Client: The target is the periplasmic divalent cation tolerance protein from Elusimicrobiota: MNFLTVFVTVPNLKTANKITDIVLKNKLCACVSVLKNADSYYWWKNKITRSREALLIMKTSRKNFRKLEKQIKDVHPYEVPEIVSFKIDKASKDYLNWIKKYAG

The starting binder is a nanobody: QVQLQESGGGLVQAGGSLRLSCAASGRTSSIRRMGWFRQAPGTEREFVAAIMILADLTYYADSVKGRFTISIDKAKNTVYLQMNSLKPEDTAVYYCAARARNSDDSYTRYWGQGTQVTVSS

Modelled complex:
Amino acid sequence: MNFLTVFVTVPNLKTANKITDIVLKNKLCACVSVLKNADSYYWWKNKITRSREALLIMKTSRKNFRKLEKQIKDVHPYEVPEIVSFKIDKASKDYLNWIKKYAG
Amino acid sequence: QVQLQESGGGLVQAGGSLRLSCAASGRTSSIRRMGWFRQAPGTEREFVAAIMILADLTYYADSVKGRFTISIDKAKNTVYLQMNSLKPEDTAVYYCAARARNSDDSYTRYWGQGTQVTVSS
């Protein structure tokens, strides 16, 4: 069974809290960590733009990614939101069992 | 497959208020976002406000925060923009926009025809 860490960038904490609530209540991930006060620099309309954002870090099973992505997209304000997964290469057995229990 | 009809634009003096409406028809159950953009002559269309329908999340451009309020009547598939404390800088054509989810999980954006708002000094 494959497990994922998923990064989601949001424009503010109100959005972070709503997404966190939705994905946990729907058992689409086992946890969400919210990193506040990110300064994001990116290209937009041929200019480098800066904005204050928050980063959500989620732990889930691979099976959940499509449902997780879909539910996030339905409530995310961006047209093309950052929803990026990383395969968990190694973790303790107890930690992976915990992810499976709550997001499996 | 989604049609949007704006109404409520007009001429108003600075400091006044207007309420815009946007009624959606067609494939409305697929709509996930509704909102407003505006365009003044010689400028690009800019974001004003939006509501994420499933989460009841609202978003505002910095230039309108505290003055404009977006709301929705889900039974009528109609979104409203209450514009208070209007300034001449708010003069623009206001466009309703909706984002609807397709069966392949992609999204399509739909635009209304626009309604003129003119704020005189």

How does it sit?

Consultant: All structures and outcomes here are computed predictions, not laboratory measurements. Numbering is sequential along each chain, with no antibody scheme.

The binder's CDR2 lays mostly nonpolar side chains against target V75, P77 and a helix bearing K14, T15 and K18. CDR1 and CDR3 supply charges: binder R32 and R101 form salt bridges with target D74, binder D105 with target K70, and binder R109 with target E79. This design is our first baseline, and any mutant that scores above the baseline replaces it.

Client: What does R33K+M52I do? In CDR1, R33 hydrogen-bonds to the backbone of target P77, while M52 in CDR2 rests against target V75 and P77.

Consultant: The mutant scores above the start and becomes the baseline. K33 and I52 keep the same partners, and binder D105 now also nestles against target K70. The stiffer isoleucine may suit the nonpolar patch, but neither substitution can be credited separately.

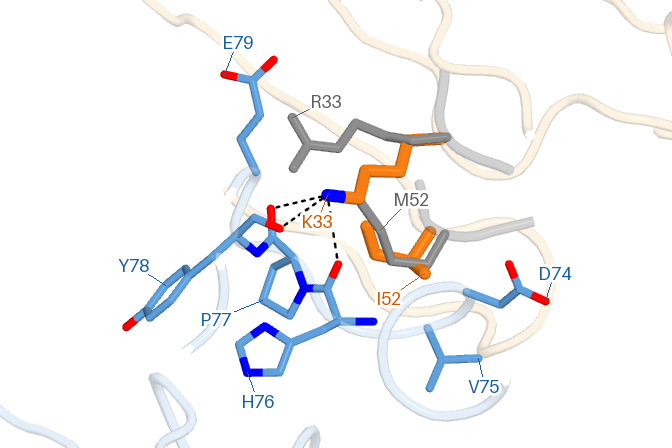
R33K+M52I near target V75 and P77, with old side chains gray, new ones orange and target residues blue. These views use one predicted model apiece and draw its polar contacts as dashes; the description keeps to bonds found in a majority of the models.

Client: And Y59D? This CDR2 tyrosine hydrogen-bonds to target T15 and leans on P77.

Consultant: The modelled interaction gets weaker. D59 makes no lasting contact with the target, probably because aspartate is too short to reach the threonine and has no ring to cover the proline.

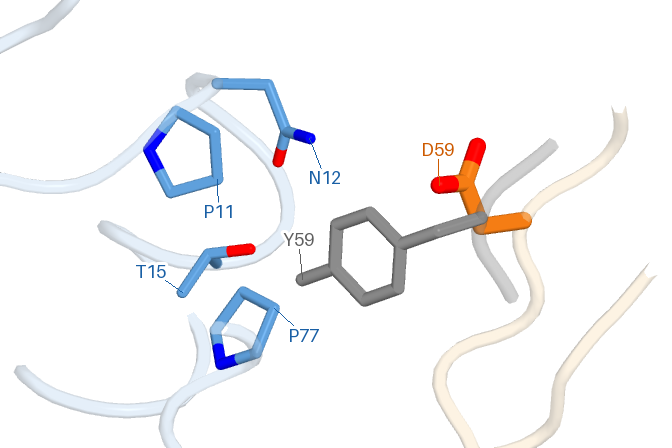
Y59D beside target T15 and P77.

Client: How about R99K+R101Q in CDR3? In the baseline, R99 touches target E79 and hydrogen-bonds to its backbone; R101 lies against target K70 and pairs with D74.

Consultant: It scores far below the baseline, and the binder cannot be placed reliably. Glutamine cannot make the salt bridge, a plausible cause, though the shorter lysine at 99 may contribute.

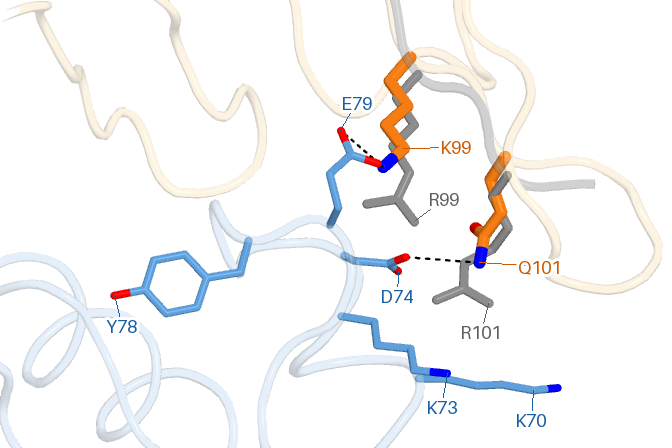
R99K+R101Q with target K70, D74 and E79.

Client: What happens with L57S+D105P? L57 in CDR2 lies along target K14, T15 and K18, and D105 in CDR3 pairs with target K70.

Consultant: The modelled interaction gets much weaker, leaving no dependable arrangement. Serine offers little nonpolar surface, while proline removes a charge and constrains the loop; either could be responsible.

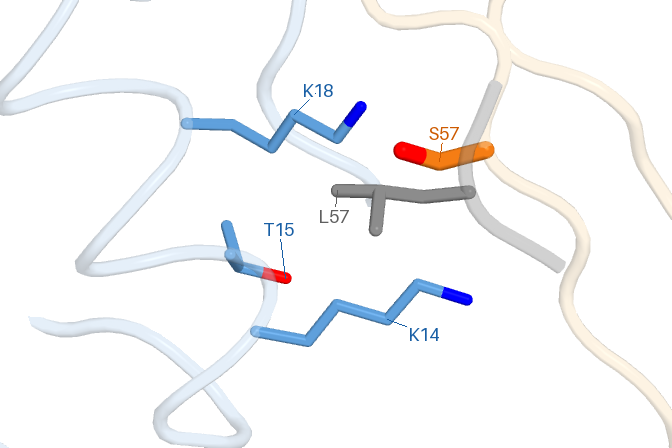
L57S against target K14, T15 and K18.

Client: What of R109K, at the CDR3 arginine that forms a salt bridge with target E79?

Consultant: It scores about level with the baseline, which keeps R109. Lysine makes the same bridge, suggesting that either positive side chain serves here.

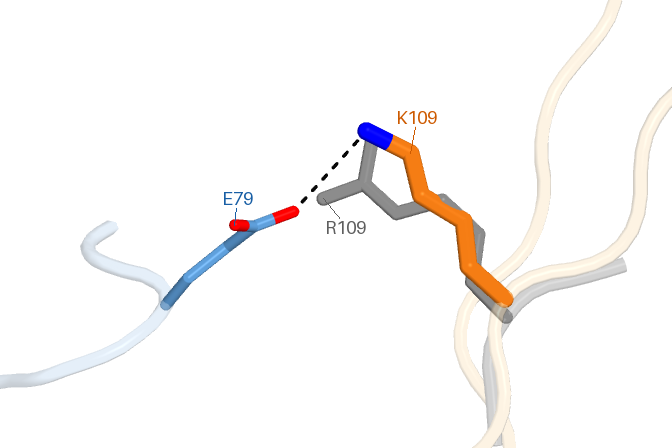
R109K facing target E79.

Client: And L57F+D105Y? These replace the leucine along target K14, T15 and K18 and the aspartate paired with target K70.

Consultant: This mutant scores far below the baseline, with no trustworthy placement. The two rings may be hard to accommodate, and tyrosine lacks the charge that complements the target's lysine.

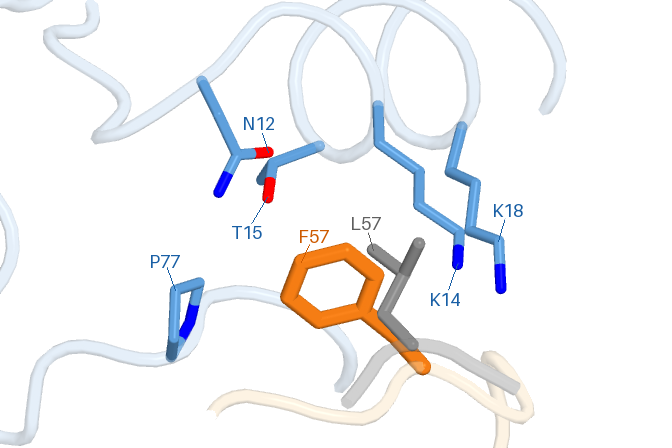
L57F alongside target K14, T15 and K18.

Client: Take L54V+D105E. L54 in CDR2 touches target D74, and D105 bridges to target K70.

Consultant: Here the modelled interaction gets much weaker, and the binder's position is uncertain. Both substitutions preserve chemical character, so reach and shape probably matter: valine is shorter, glutamate longer.

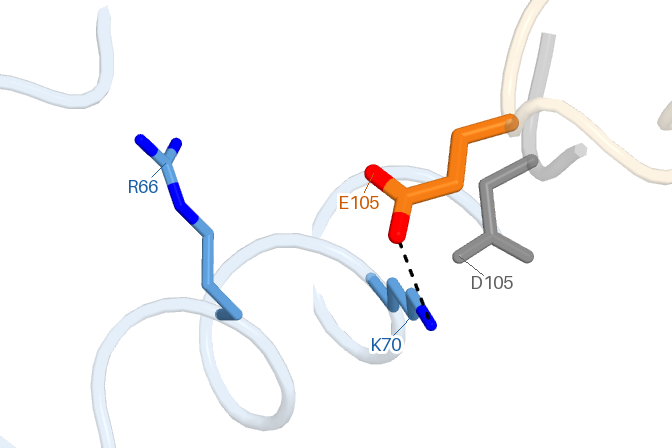
D105E near target R66 and K70.

Client: What about L54Y alone, replacing that leucine against target D74?

Consultant: It scores below the baseline. Y54 has no consistent target contact, so the long, hydroxyl-tipped ring may not fit where leucine does.

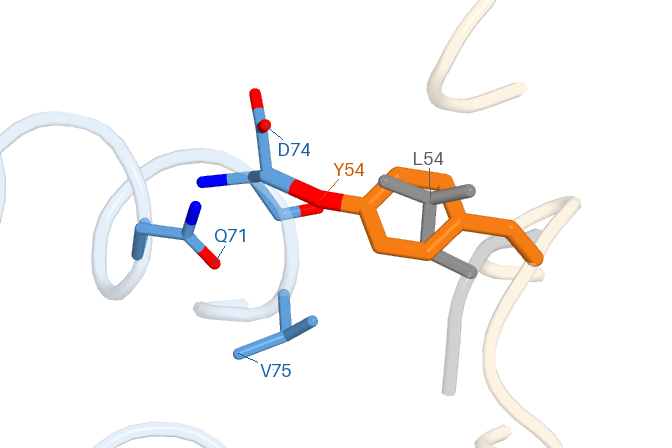
L54Y with target Q71, D74 and V75.

Client: How does L57V+Y107G fare? L57 covers target K14, T15 and K18. Y107 in CDR3 rests on target K73 and hydrogen-bonds to both the side chain and backbone of D74.

Consultant: The modelled interaction becomes far weaker, and no convincing complex emerges. Glycine removes the whole tyrosine side chain and may loosen the loop, but valine's shorter reach could also count.

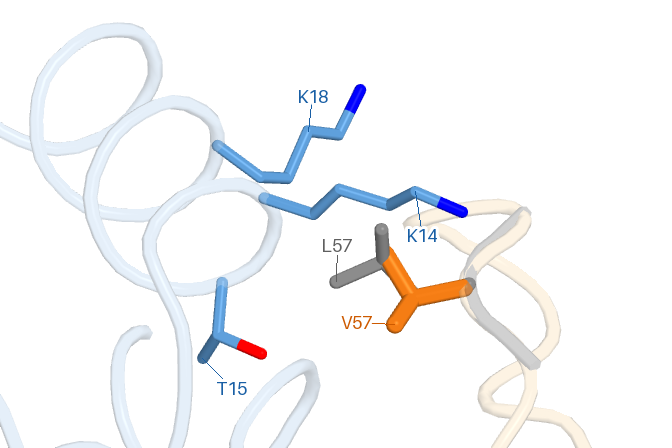
L57V beside target K14, T15 and K18.

Client: And L54F+R101K? L54 touches target D74, while R101 pairs with that aspartate and lies against target K70.

Consultant: The pair scores below the baseline. F54 touches target D74 and V75, and K101 keeps the salt bridge but leaves target K70. Elsewhere, binder R32 loses target D74, and binder K33 loses its bond to target P77. Those CDR1 losses may outweigh the ring's added contact.

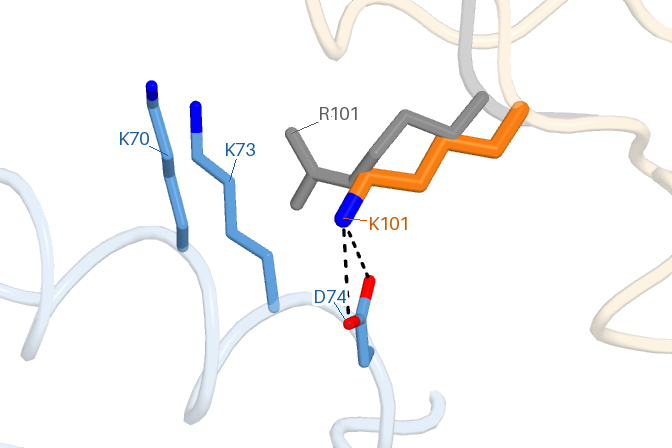
R101K among target K70, K73 and D74.

Client: What does D105E do by itself, at the aspartate paired with target K70?

Consultant: The modelled interaction weakens. E105 only grazes target R66 and K70, and the salt bridge is gone. Since the charge is unchanged, the extra methylene probably misplaces the carboxylate.

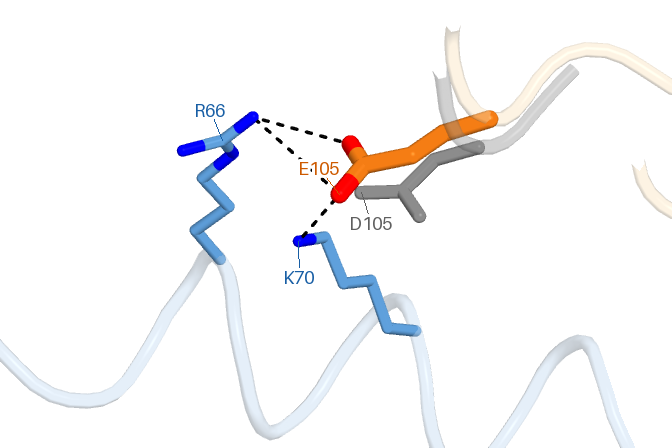
D105E shown with target R66 and K70.

Client: Consider A55T. In the baseline, this CDR2 alanine sits against target K18 and V75.

Consultant: The modelled interaction gets stronger, so A55T joins R33K+M52I in the baseline. T55 keeps both contacts, the backbone of binder T58 gains a hydrogen bond to target K14, and binder L57 leaves target T15. The slightly larger side chain may settle CDR2 more favorably against the helix.

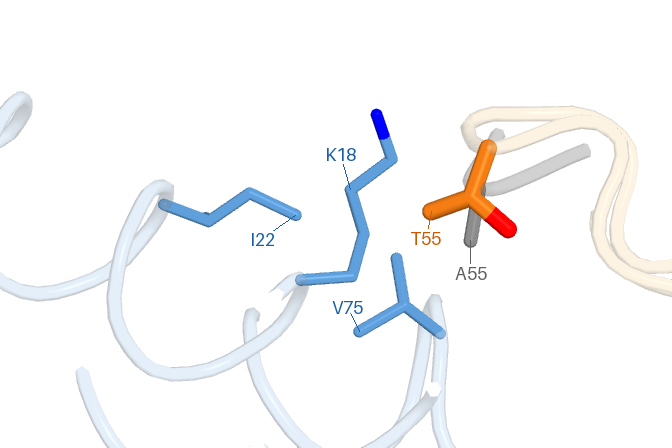
A55T near target K18, I22 and V75.

Client: What about Y59R, at the tyrosine that bonds to target T15 and covers P77?

Consultant: It scores far below the baseline and cannot be positioned with confidence. Arginine has length but no aromatic ring, and its charge may be unwelcome near target K14.

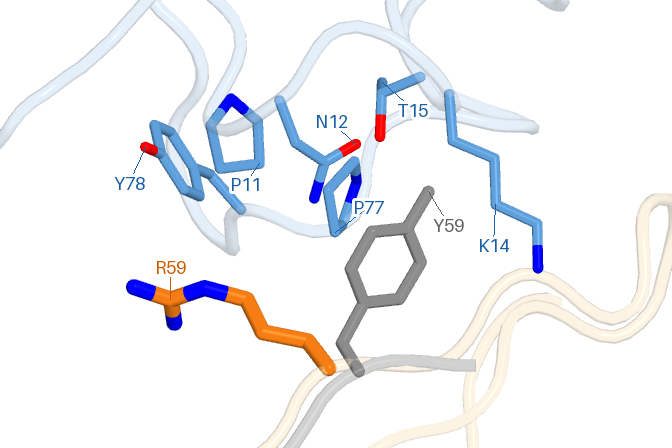
Y59R with target K14, T15 and P77.

Client: And R32H+D105Q? R32 in CDR1 contacts target D74, and D105 contacts target K70, each with a salt bridge.

Consultant: The modelled interaction gets much weaker. H32 hydrogen-bonds to the backbone of target D74, while Q105 finds no stable partner. Binder L54 also loses target D74, and binder T58 its bond to target K14. Removing two salt bridges together is the likely cost.

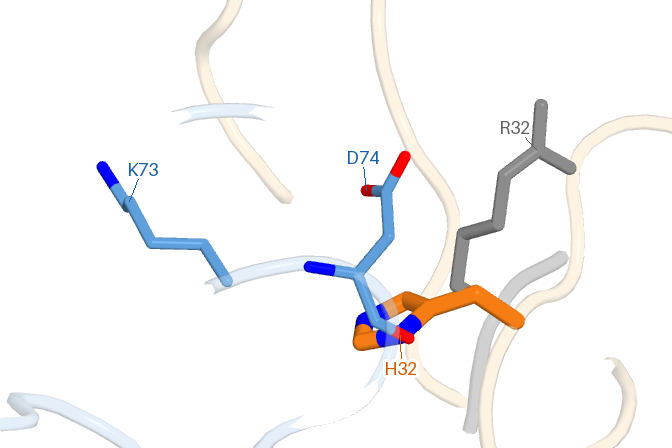
R32H beside target K73 and D74.

Client: How about L54K+Y59L? L54 now touches target D74 and V75, and Y59 still meets target T15 and P77.

Consultant: That mutant scores far below the baseline, without a reliable binding geometry. Lysine may sit poorly beside the target's valine, and leucine cannot supply tyrosine's hydrogen bond.

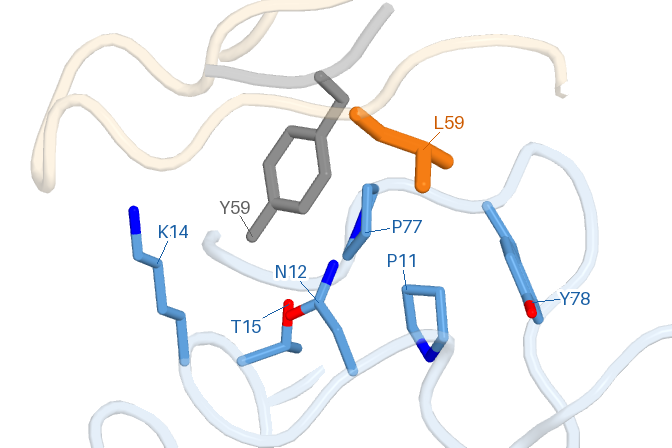
Y59L near target T15 and P77.

Client: What of L54F+L57I? L54 rests on target D74 and V75, and L57 on target K14 and K18.

Consultant: A much weaker modelled interaction results, with the placement unresolved. Both positions remain hydrophobic, which suggests that this surface also discriminates by shape.

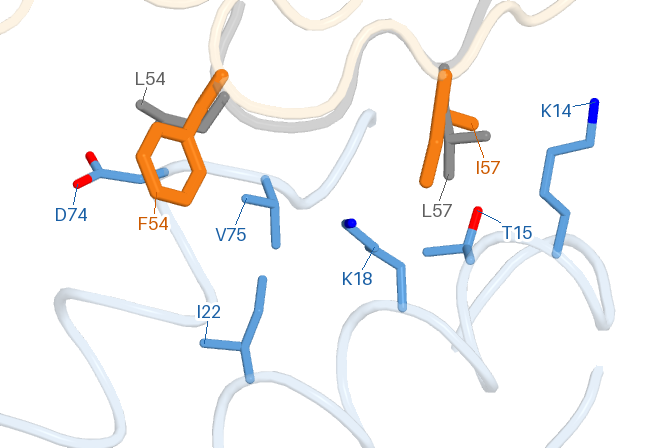
L54F+L57I with target K14, K18, D74 and V75.

Client: And L57F+R101I? L57 meets target K14 and K18. R101 pairs with target D74 and lies against K70, despite their like charges.

Consultant: It scores far below the baseline, and no credible pose is predicted. Isoleucine removes the possible repulsion but also the salt bridge. L57F may share the blame, although it never appears alone.

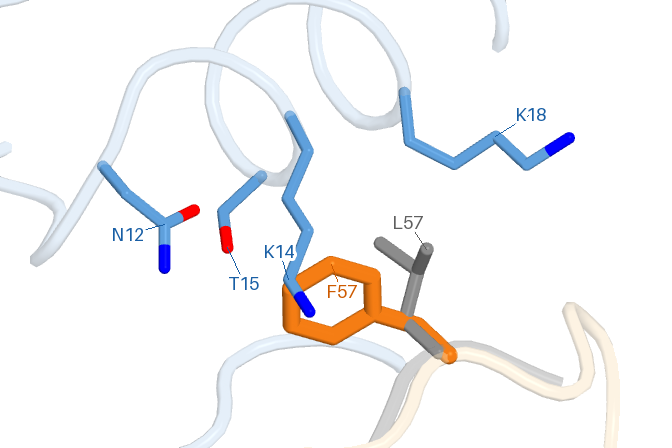
L57F near target K14, T15 and K18, with the mutant overlaid on the earlier design's pose.

Client: What happens with R99I+R109K? R99 now only brushes target K73, H76, Y78 and E79, while R109 pairs with E79.

Consultant: This mutant scores above the baseline and replaces it. I99 merely skims target E79, but K109 lies against it and keeps the bridge. Binder K33 trades its bond to target P77 for hydrogen bonds to the backbone of target K73, H76 and Y78. R109K alone is neutral on an earlier baseline, so the gain probably comes from R99I or the combination, perhaps by making room for K33.

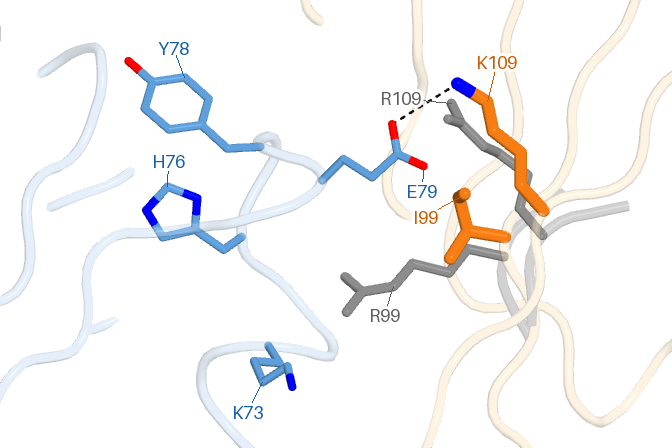
R99I+R109K near target K73, H76, Y78 and E79.

Client: And Y59A+R101K? Y59 contacts target T15 and P77, and R101 contacts target K70 and D74.

Consultant: The modelled interaction gets far weaker, with no well-defined docking. Alanine's lack of both ring and hydroxyl is a likely cause, though the lysine may add to the loss.

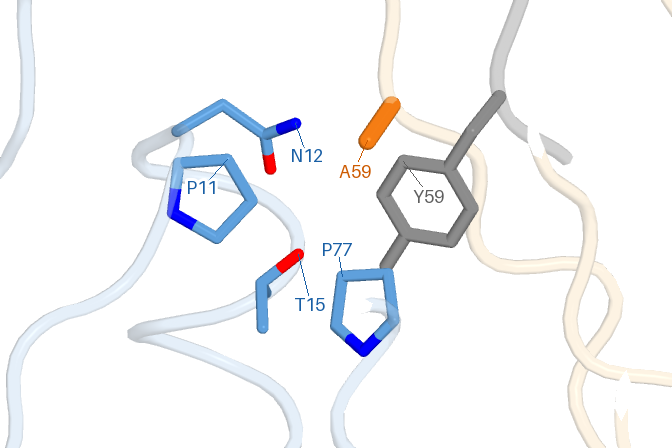
Y59A beside target T15 and P77.

Client: Which design is best overall?

Consultant: The one carrying R33K+M52I+A55T+R99I+R109K: QVQLQESGGGLVQAGGSLRLSCAASGRTSSIRKMGWFRQAPGTEREFVAAIIILTDLTYYADSVKGRFTISIDKAKNTVYLQMNSLKPEDTAVYYCAAIARNSDDSYTKYWGQGTQVTVSS

It scores far above the start, and its interface is predicted with moderate confidence. It also shows a salt bridge from binder framework residue E44 to target K45.

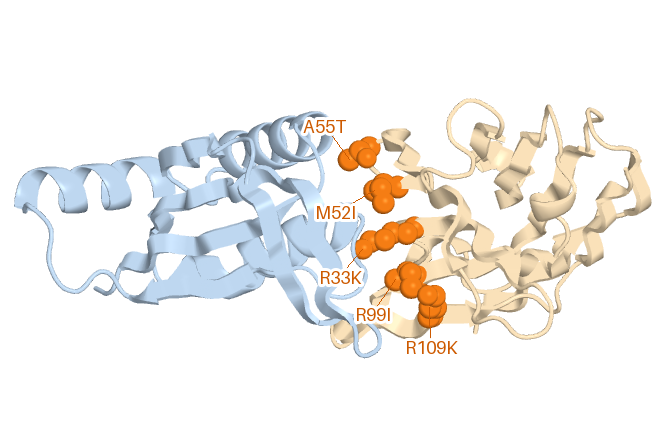
The whole final complex, with the target pale blue, the binder pale orange and side chains that differ from the start as orange spheres.

Client: So what does this target want from a binder?

Consultant: The predictions favor a closely fitted CDR2 beside well-placed charges. In CDR2, that means I52, L54 and T55 around target V75, L57 along target K14 and K18, and Y59, whose ring covers target P77 while its hydroxyl reaches T15.

Around target D74, they favor binder R32, R101 and Y107, though those positions change only in paired substitutions. Target K70 is best matched by a short acid at binder 105, and target E79 by a positive charge at 109. Binder K33 bonds to the target's backbone, apparently more readily with uncharged isoleucine at 99.

The predictions argue against replacing the tyrosine at 59, lengthening or neutralizing the aspartate at 105, and putting rings at 54 or, less certainly, 57. Even conservative substitutions can weaken the modelled interaction, so side-chain length and shape deserve as much attention as charge.